Shaping a nanobody against an ANTAR domain-containing protein

A lone tryptophan sits in the tail of the target, an ANTAR domain-containing protein from Microlunatus elymi. The starting nanobody surrounds it with framework residues and all three binding loops (CDRs), which also reach a helical surface of the target. All structures and outcomes here are computed predictions, not measurements.

Target sequence: MRVESGAGGDQQVEFARAVDGSRPTREIIDLAALQEALAEAENEIASLRTALEANRVIAVALGILIERYGISQDTAFAYLKRLSQDNNRKLRDLAAELVDTGKLSDDGEVSWPDGP

Starting binder: QVQLVESGGGSVQAGGSLRLSCVASGDISFVYRMGWFRQAPGKEREGVAALNVDDGATYYADSVKGRFTVSLDNAKNTVYLQMNSLKPEDTALYYCAARALDTRSPKVSRGPTYWGQGTQVTVSA

Numbering is sequential along each chain, with no antibody scheme. Residues belong to the binder unless marked as the target's. Each mutant is made from, and compared with, the best design so far, called the incumbent.

Mutant 1. Given phenylalanine in place of both Arg33 in CDR1 and Arg110 in CDR3, predicted binding rises. Phe33 stays against target Trp112 and also reaches target Gly115 and Pro116. Phe110 keeps target Leu104 but gives up target Pro116 and a backbone hydrogen bond to target Ser105. Both rings find nonpolar partners, though neither can be credited alone. This mutant becomes the incumbent.

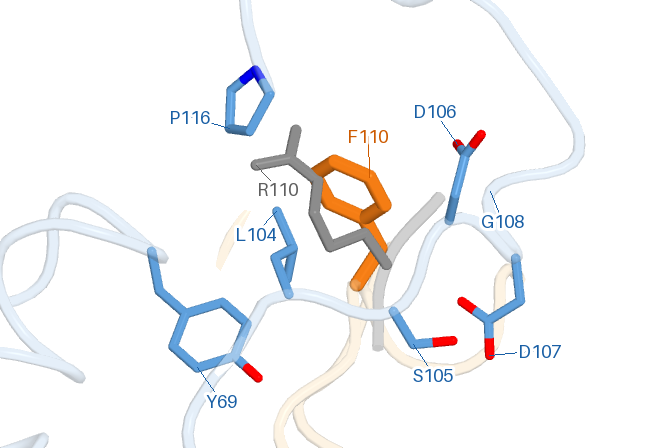
Phenylalanine in place of Arg110 near target Tyr69, Leu104 and Pro116, with the old side chain gray, the new one orange and target residues blue. Only one of the repeated predictions is pictured each time, with dashes for its possible hydrogen bonds; the text goes by what most predictions agree on, which may be fewer bonds.

Mutant 2. On this prediction, tyrosine in place of Asp54 in CDR2 and arginine in place of Ser109 in CDR3 would make binding weaker. Asp54 hydrogen-bonds to target Thr75 and the backbone of target Ser72, while the Ser109 backbone bonds to target Tyr69. The mutant cannot be placed reliably, but a bulky ring may fit poorly where a small carboxylate accepts hydrogen bonds.

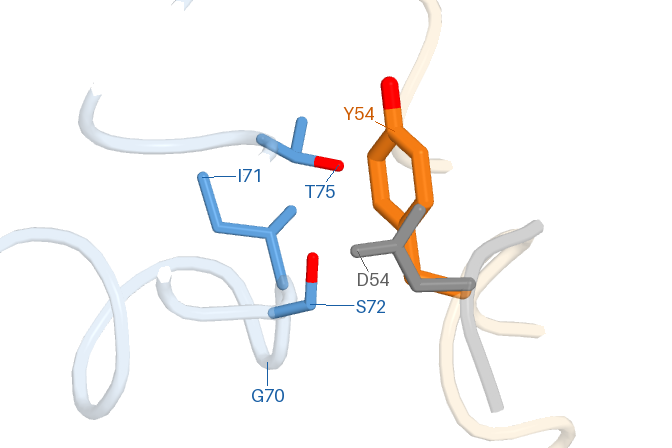
Tyrosine in place of Asp54, with target Ile71, Ser72 and Thr75.

Mutant 3. Valine in place of Phe30 with phenylalanine in place of Tyr32 is predicted to weaken the interaction. In the incumbent's CDR1, Phe30 rests on target Ala78, Tyr79 and Arg82, and Tyr32 on target Tyr69 and Ile71. No dependable arrangement emerges for the mutant, so the cost could lie in the lost ring, the lost hydroxyl or both.

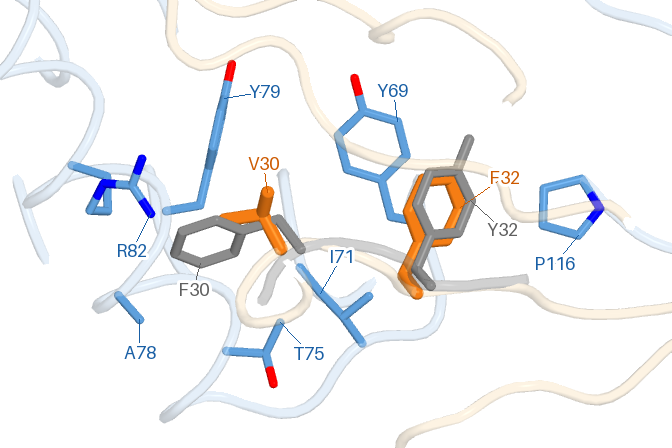
Valine in place of Phe30 and phenylalanine in place of Tyr32, with target Tyr69, Ile71, Tyr79 and Arg82.

Mutant 4. With tyrosine in place of Asp27 in CDR1 and arginine in place of Ala98 in CDR3, the modelled mutant probably binds about as well as the incumbent. Asp27's salt bridge to target Arg82 disappears, and Tyr27 finds no lasting partner. Position 98 only grazes target Trp112 either way. The bridge seems dispensable, although a new contact between Pro106 and target Asn87 may compensate. Neither change is kept.

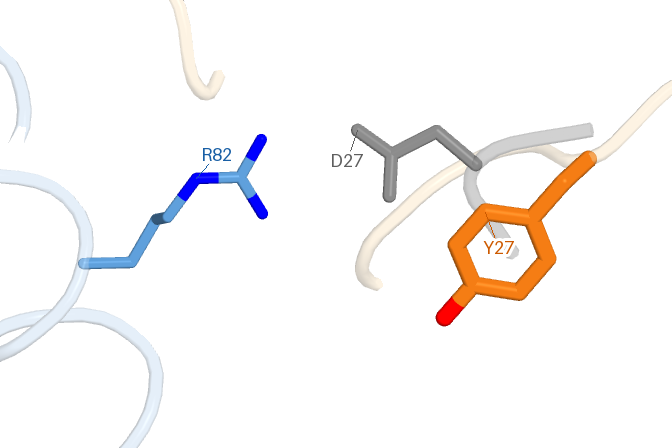
Tyrosine in place of Asp27, with target Arg82.

Mutant 5. The model estimates that aspartate in place of Asn52 and asparagine in place of Asp54 diminish binding. In the incumbent, Asn52 hydrogen-bonds to the backbone of target Gly70, next to Asp54's partners. The swap moves a negative charge within CDR2 and leaves the pose uncertain. Its position plausibly matters because an aspartate side chain, unlike asparagine, normally cannot donate a hydrogen bond.

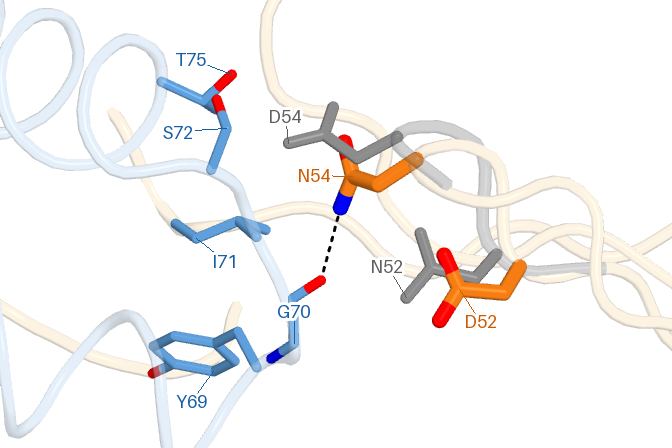
Aspartate in place of Asn52 and asparagine in place of Asp54, with target Gly70, Ser72 and Thr75.

Mutant 6. For glutamine in place of Tyr32 and leucine in place of Pro106 in CDR3, the predicted outcome is a loss of affinity. Glutamine removes the ring that meets target Tyr69 and Ile71. Pro106 only brushes target Asn87, Arg89, Leu94 and Glu97. Without a trustworthy structure for the mutant, lost aromatic packing is just a reasonable suspicion.

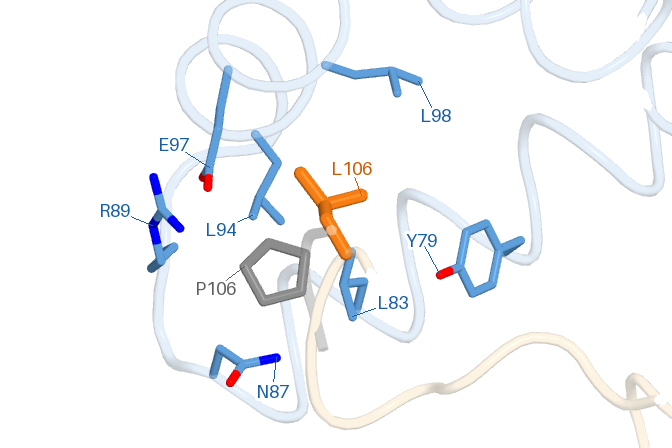
Leucine in place of Pro106, with target Asn87, Arg89, Leu94 and Glu97.

Mutant 7. Given methionine in place of Tyr32, valine in place of Ala50 and isoleucine in place of Arg99, predicted binding drops. Ala50 in CDR2 and Arg99 in CDR3 both lie against target Trp112, where branched side chains might crowd the ring. Tyr32 is also lost again, and the mutant's placement is too doubtful to distinguish these causes.

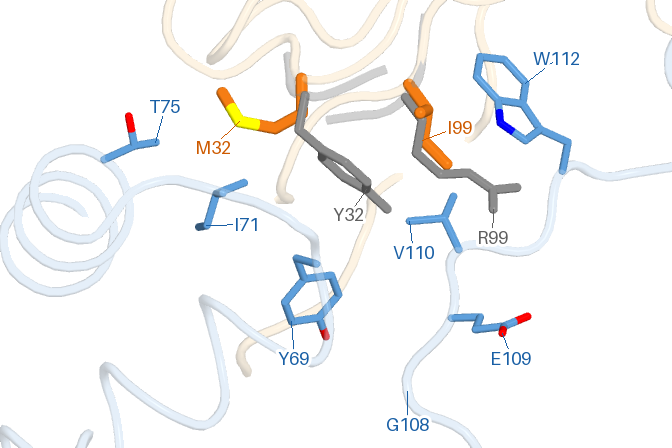
Methionine in place of Tyr32 and isoleucine in place of Arg99, with target Tyr69, Ile71 and Trp112.

Mutant 8. As modelled, asparagine in place of Asp54 and tryptophan in place of Tyr59, both in CDR2, would make binding weaker. Tyr59 leans on target Asp114 in the incumbent; the new contacts cannot be assigned. Another setback involving Asp54 suggests that its carboxylate suits target Ser72 and Thr75, although it has never been changed alone.

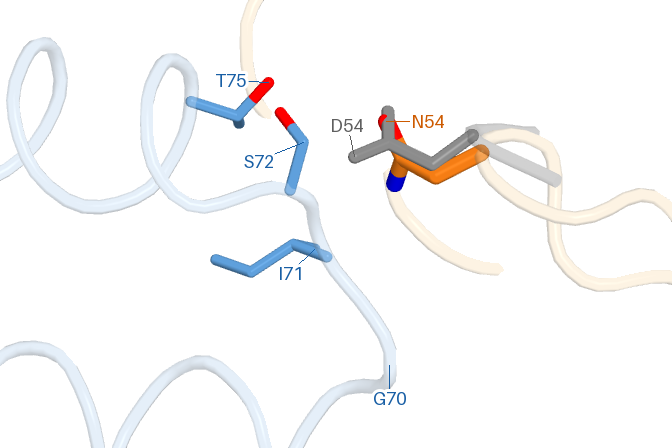
Asparagine in place of Asp54, with target Ile71, Ser72 and Thr75.

Mutant 9. The thing to know about arginine in place of Phe33 and methionine in place of Lys107 is that together they strengthen the predicted interaction. The restored Arg33 keeps target Trp112 while releasing target Gly115 and Pro116. In CDR3, Lys107 has no stable partner, whereas Met107 settles against target Leu98, a nonpolar pairing that may explain the result. Both changes are carried forward.

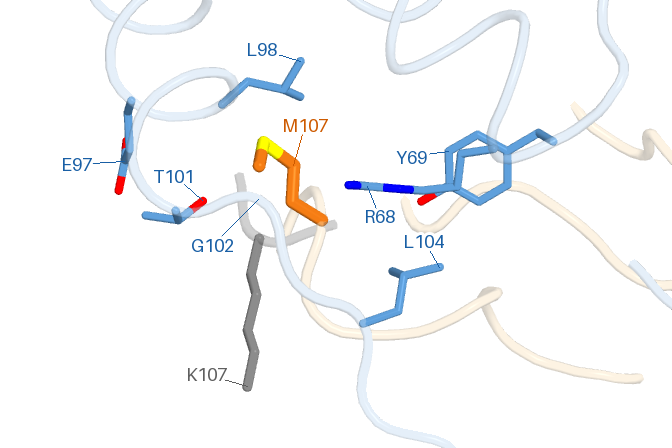
Methionine in place of Lys107, with target Tyr69, Glu97, Leu98 and Leu104.

Mutant 10. With arginine in place of Asn52 and threonine in place of Met107, computed binding is probably level with the incumbent's. Arg52 meets target Gly70 more fully than Asn52 now does. Thr107 loses target Leu98 and merely skims nearby residues, while the CDR3 backbone gains hydrogen bonds to target Asn87 and Arg89. These effects may cancel, and the incumbent stands.

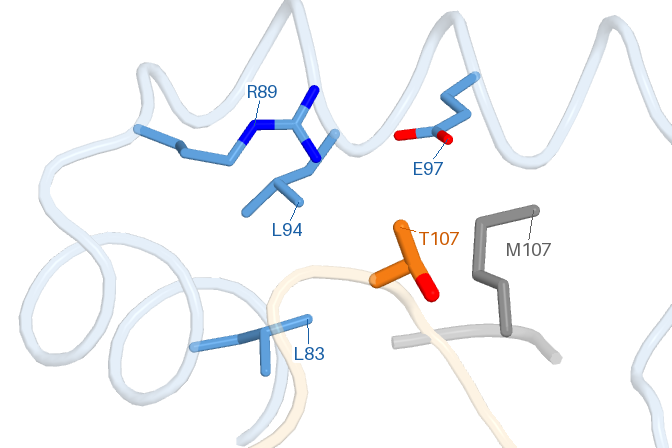
Threonine in place of Met107, with target Leu83, Arg89, Leu94 and Glu97 and the old binder overlaid on the new pose.

Mutant 11. The model estimates that proline in place of Val108 and arginine in place of Phe110 boost binding. Val108 makes a backbone hydrogen bond with target Ser105; Pro108 instead nestles among target Leu65, Tyr79, Leu83 and Leu98. Position 110 leaves target Tyr69 and Leu104 for hydrogen bonds with target Asp106 and a salt bridge with target Glu109. Met107 also gains target Leu94 and Glu97. CDR3 appears to resettle, matching proline to a hydrophobic pocket and arginine to an acidic loop. This is the new incumbent.

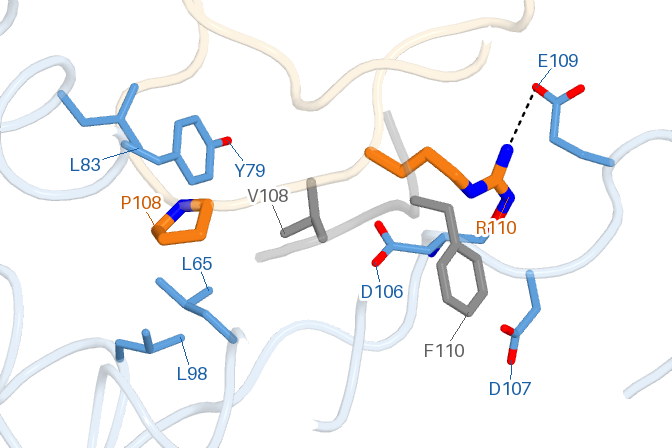
Proline in place of Val108 and arginine in place of Phe110, with target Leu65, Tyr79, Leu83, Asp106 and Glu109.

Mutant 12. For valine in place of both Thr103 and Pro108 in CDR3, the prediction is a loss of affinity. Val103 retains target Arg82 and adds target Tyr79. Val108, however, leaves the pocket and scarcely reaches target Leu104 and Ser105, while Met107 loses target Leu94. The vacated pocket is the likelier cause.

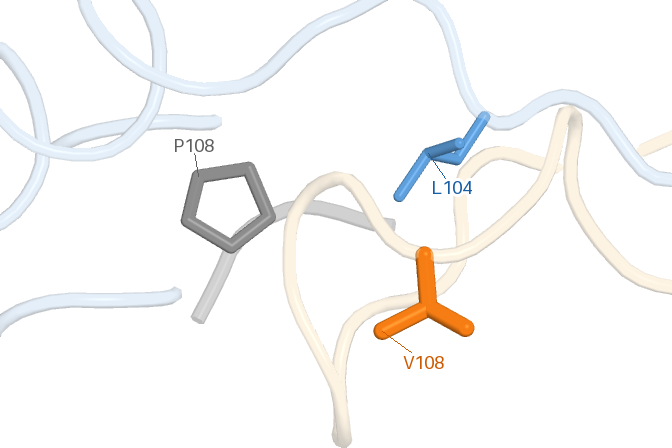
Valine in place of Pro108, with target Leu104 and the old binder overlaid on the new pose.

Mutant 13. Given tyrosine in place of Leu101 and serine in place of Arg110, both in CDR3, predicted binding drops sharply. Leu101 fits against target Tyr69 and Tyr79, where another ring may be too large. Serine cannot reproduce Arg110's salt bridge to target Glu109. Either could matter, since the mutant yields no convincing complex.

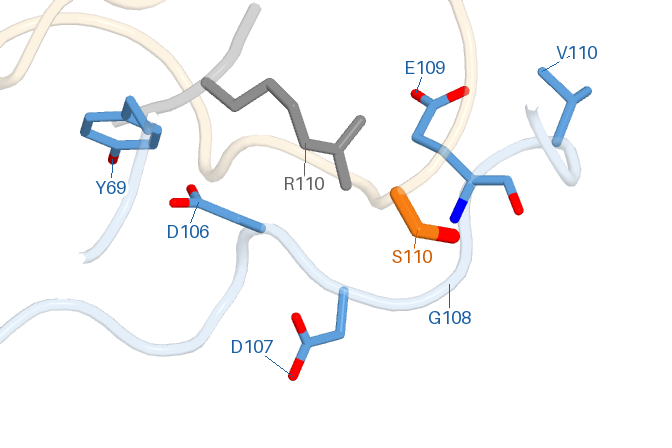
Serine in place of Arg110, with target Asp106 and Glu109 and the mutant overlaid on the earlier pose.

Mutant 14. On this prediction, serine in place of Arg33 and arginine in place of Thr113 would make binding weaker. In this incumbent, Arg33 lies against target Trp112 and forms a salt bridge with target Asp114. The short, neutral Ser33 loses the bridge and hardly reaches the ring. In CDR3, Thr113's light contact with the target's tail gives way to none that persists. The binder shifts, possibly for want of Arg33's support.

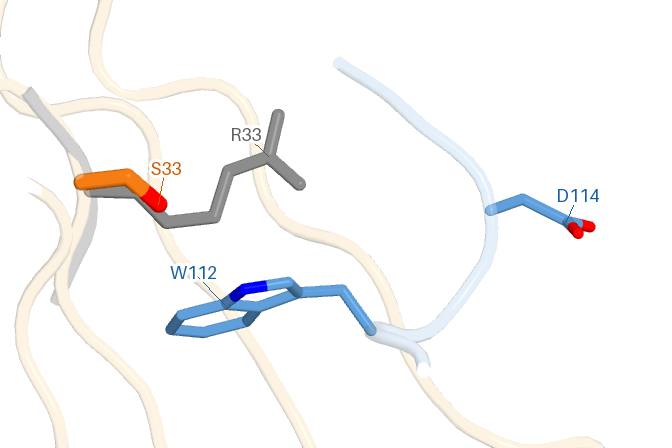
Serine in place of Arg33, with target Trp112 and Asp114.

Mutant 15. Glycine in place of Leu101 with valine in place of Pro108 is expected to weaken the interaction greatly. Glycine removes the side chain touching target Tyr69 and Tyr79, and valine replaces the pocket's occupant. Both may also make CDR3 more flexible, though the mutant's geometry remains unresolved.

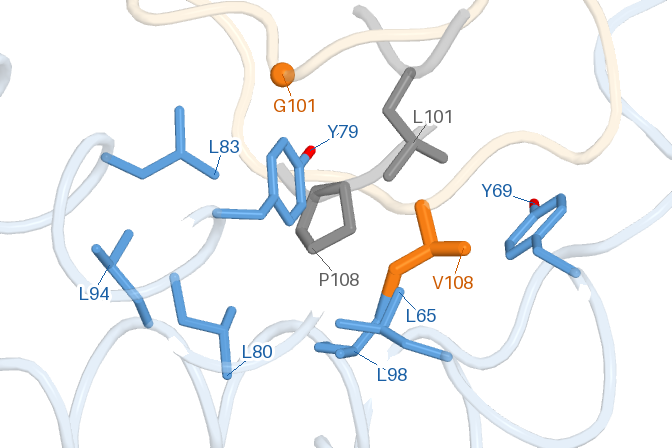
Glycine in place of Leu101 and valine in place of Pro108, with target Leu65, Tyr69, Tyr79 and Leu83.

Mutant 16. With phenylalanine in place of both Tyr32 and Asp102, the modelled mutant probably binds far worse than the incumbent. Tyr32 loses only its hydroxyl, and Asp102 in CDR3 bonds to target Tyr79 through its backbone, which phenylalanine could also do. With no credible new pose, the contacts do not explain so large an effect.

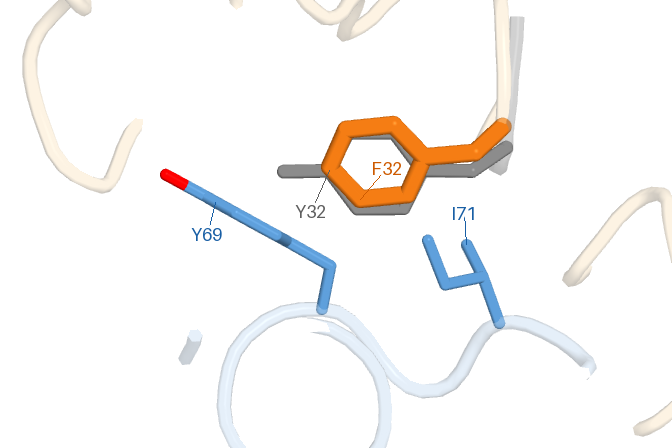
Phenylalanine in place of Tyr32, with target Tyr69 and Ile71.

Mutant 17. The model estimates that valine in place of Ala100, with arginine in place of both Pro106 and Ser109, boosts binding. Arg106 turns a marginal CDR3 contact into a salt bridge with target Glu97, despite the like charge of target Arg89 nearby. Position 100 still lacks a steady partner, position 109 keeps its backbone bond to target Tyr79, and Asp27 loses its bridge to target Arg82. The new charge pair is a plausible cause. Arg109 is tolerated here, which points tentatively to Tyr54 as the trouble in mutant 2. All three changes are kept.

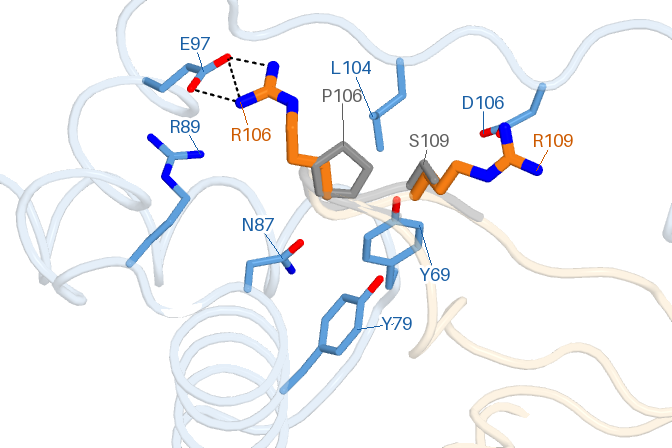
Arginine in place of Pro106 and Ser109, with target Tyr79, Arg89 and Glu97.

Mutant 18. For phenylalanine in place of Ser105 in CDR3 and valine in place of Pro108, the predicted outcome is a large loss of affinity. Position 105 loses its backbone hydrogen bond to target Asn87. Val108 trades the pocket for a backbone bond with target Ser105, while Arg106 loses its bridge to target Glu97 and Arg109 its bond to target Tyr79. The spread of these losses suggests that the loop engages as a unit.

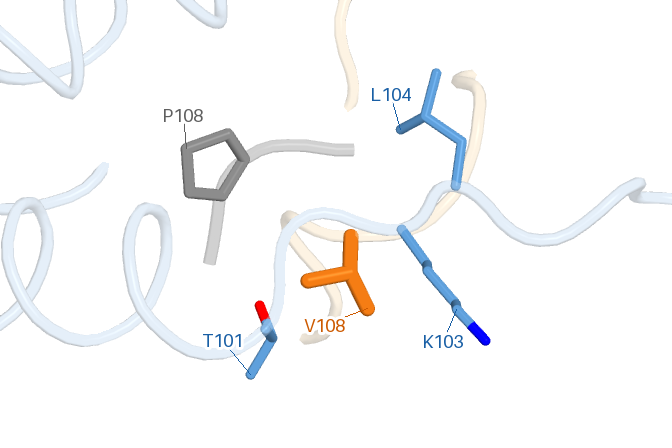
Valine in place of Pro108, with target Thr101, Lys103 and Leu104 and the old binder overlaid on the new pose.

The best design is mutant 17: QVQLVESGGGSVQAGGSLRLSCVASGDISFVYRMGWFRQAPGKEREGVAALNVDDGATYYADSVKGRFTVSLDNAKNTVYLQMNSLKPEDTALYYCAARVLDTRSRMPRRGPTYWGQGTQVTVSA

It differs from the start by Val100, Arg106, Met107, Pro108 and Arg109, all in CDR3. It is predicted to bind far better than the starting nanobody, with moderate confidence in the modelled interface.

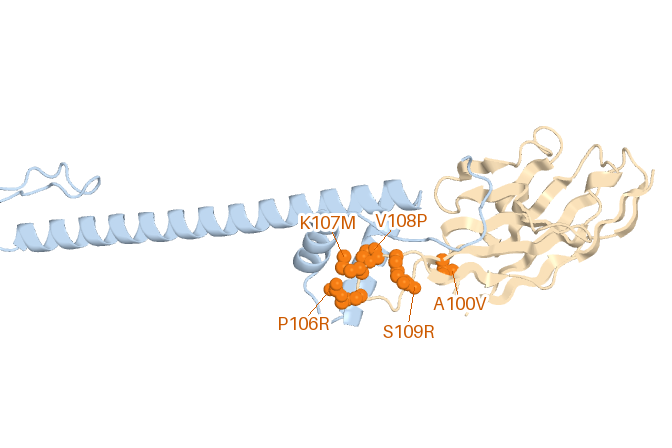
The final complex, with the target pale blue, the binder pale orange and side chains that differ from the start as orange spheres.

The predictions favor a binder that holds both the target's helices and its tail. On the helical side, they favor proline at 108 in the pocket of target Leu65, Tyr79, Leu83 and Leu98, and leucine at 101 against target Tyr69 and Tyr79. Methionine suits position 107, although threonine paired with Arg52 does about as well. Arginines at 106 and 110 complement target Glu97 and Glu109. Around target Trp112, the favored arrangement keeps Phe37, Arg99, the small Ala50 and Ala97, and a large side chain at 33, either arginine or phenylalanine.

The predictions also favor retaining the aromatic Phe30 and Tyr32 and the hydrogen-bonding Asp54, though the evidence throughout comes from combined changes. They argue against replacing Tyr32 or Asp54 even with close relatives, shortening Arg33 or Arg110 to serine, enlarging or removing the Leu101 side chain, and returning Pro108 to valine.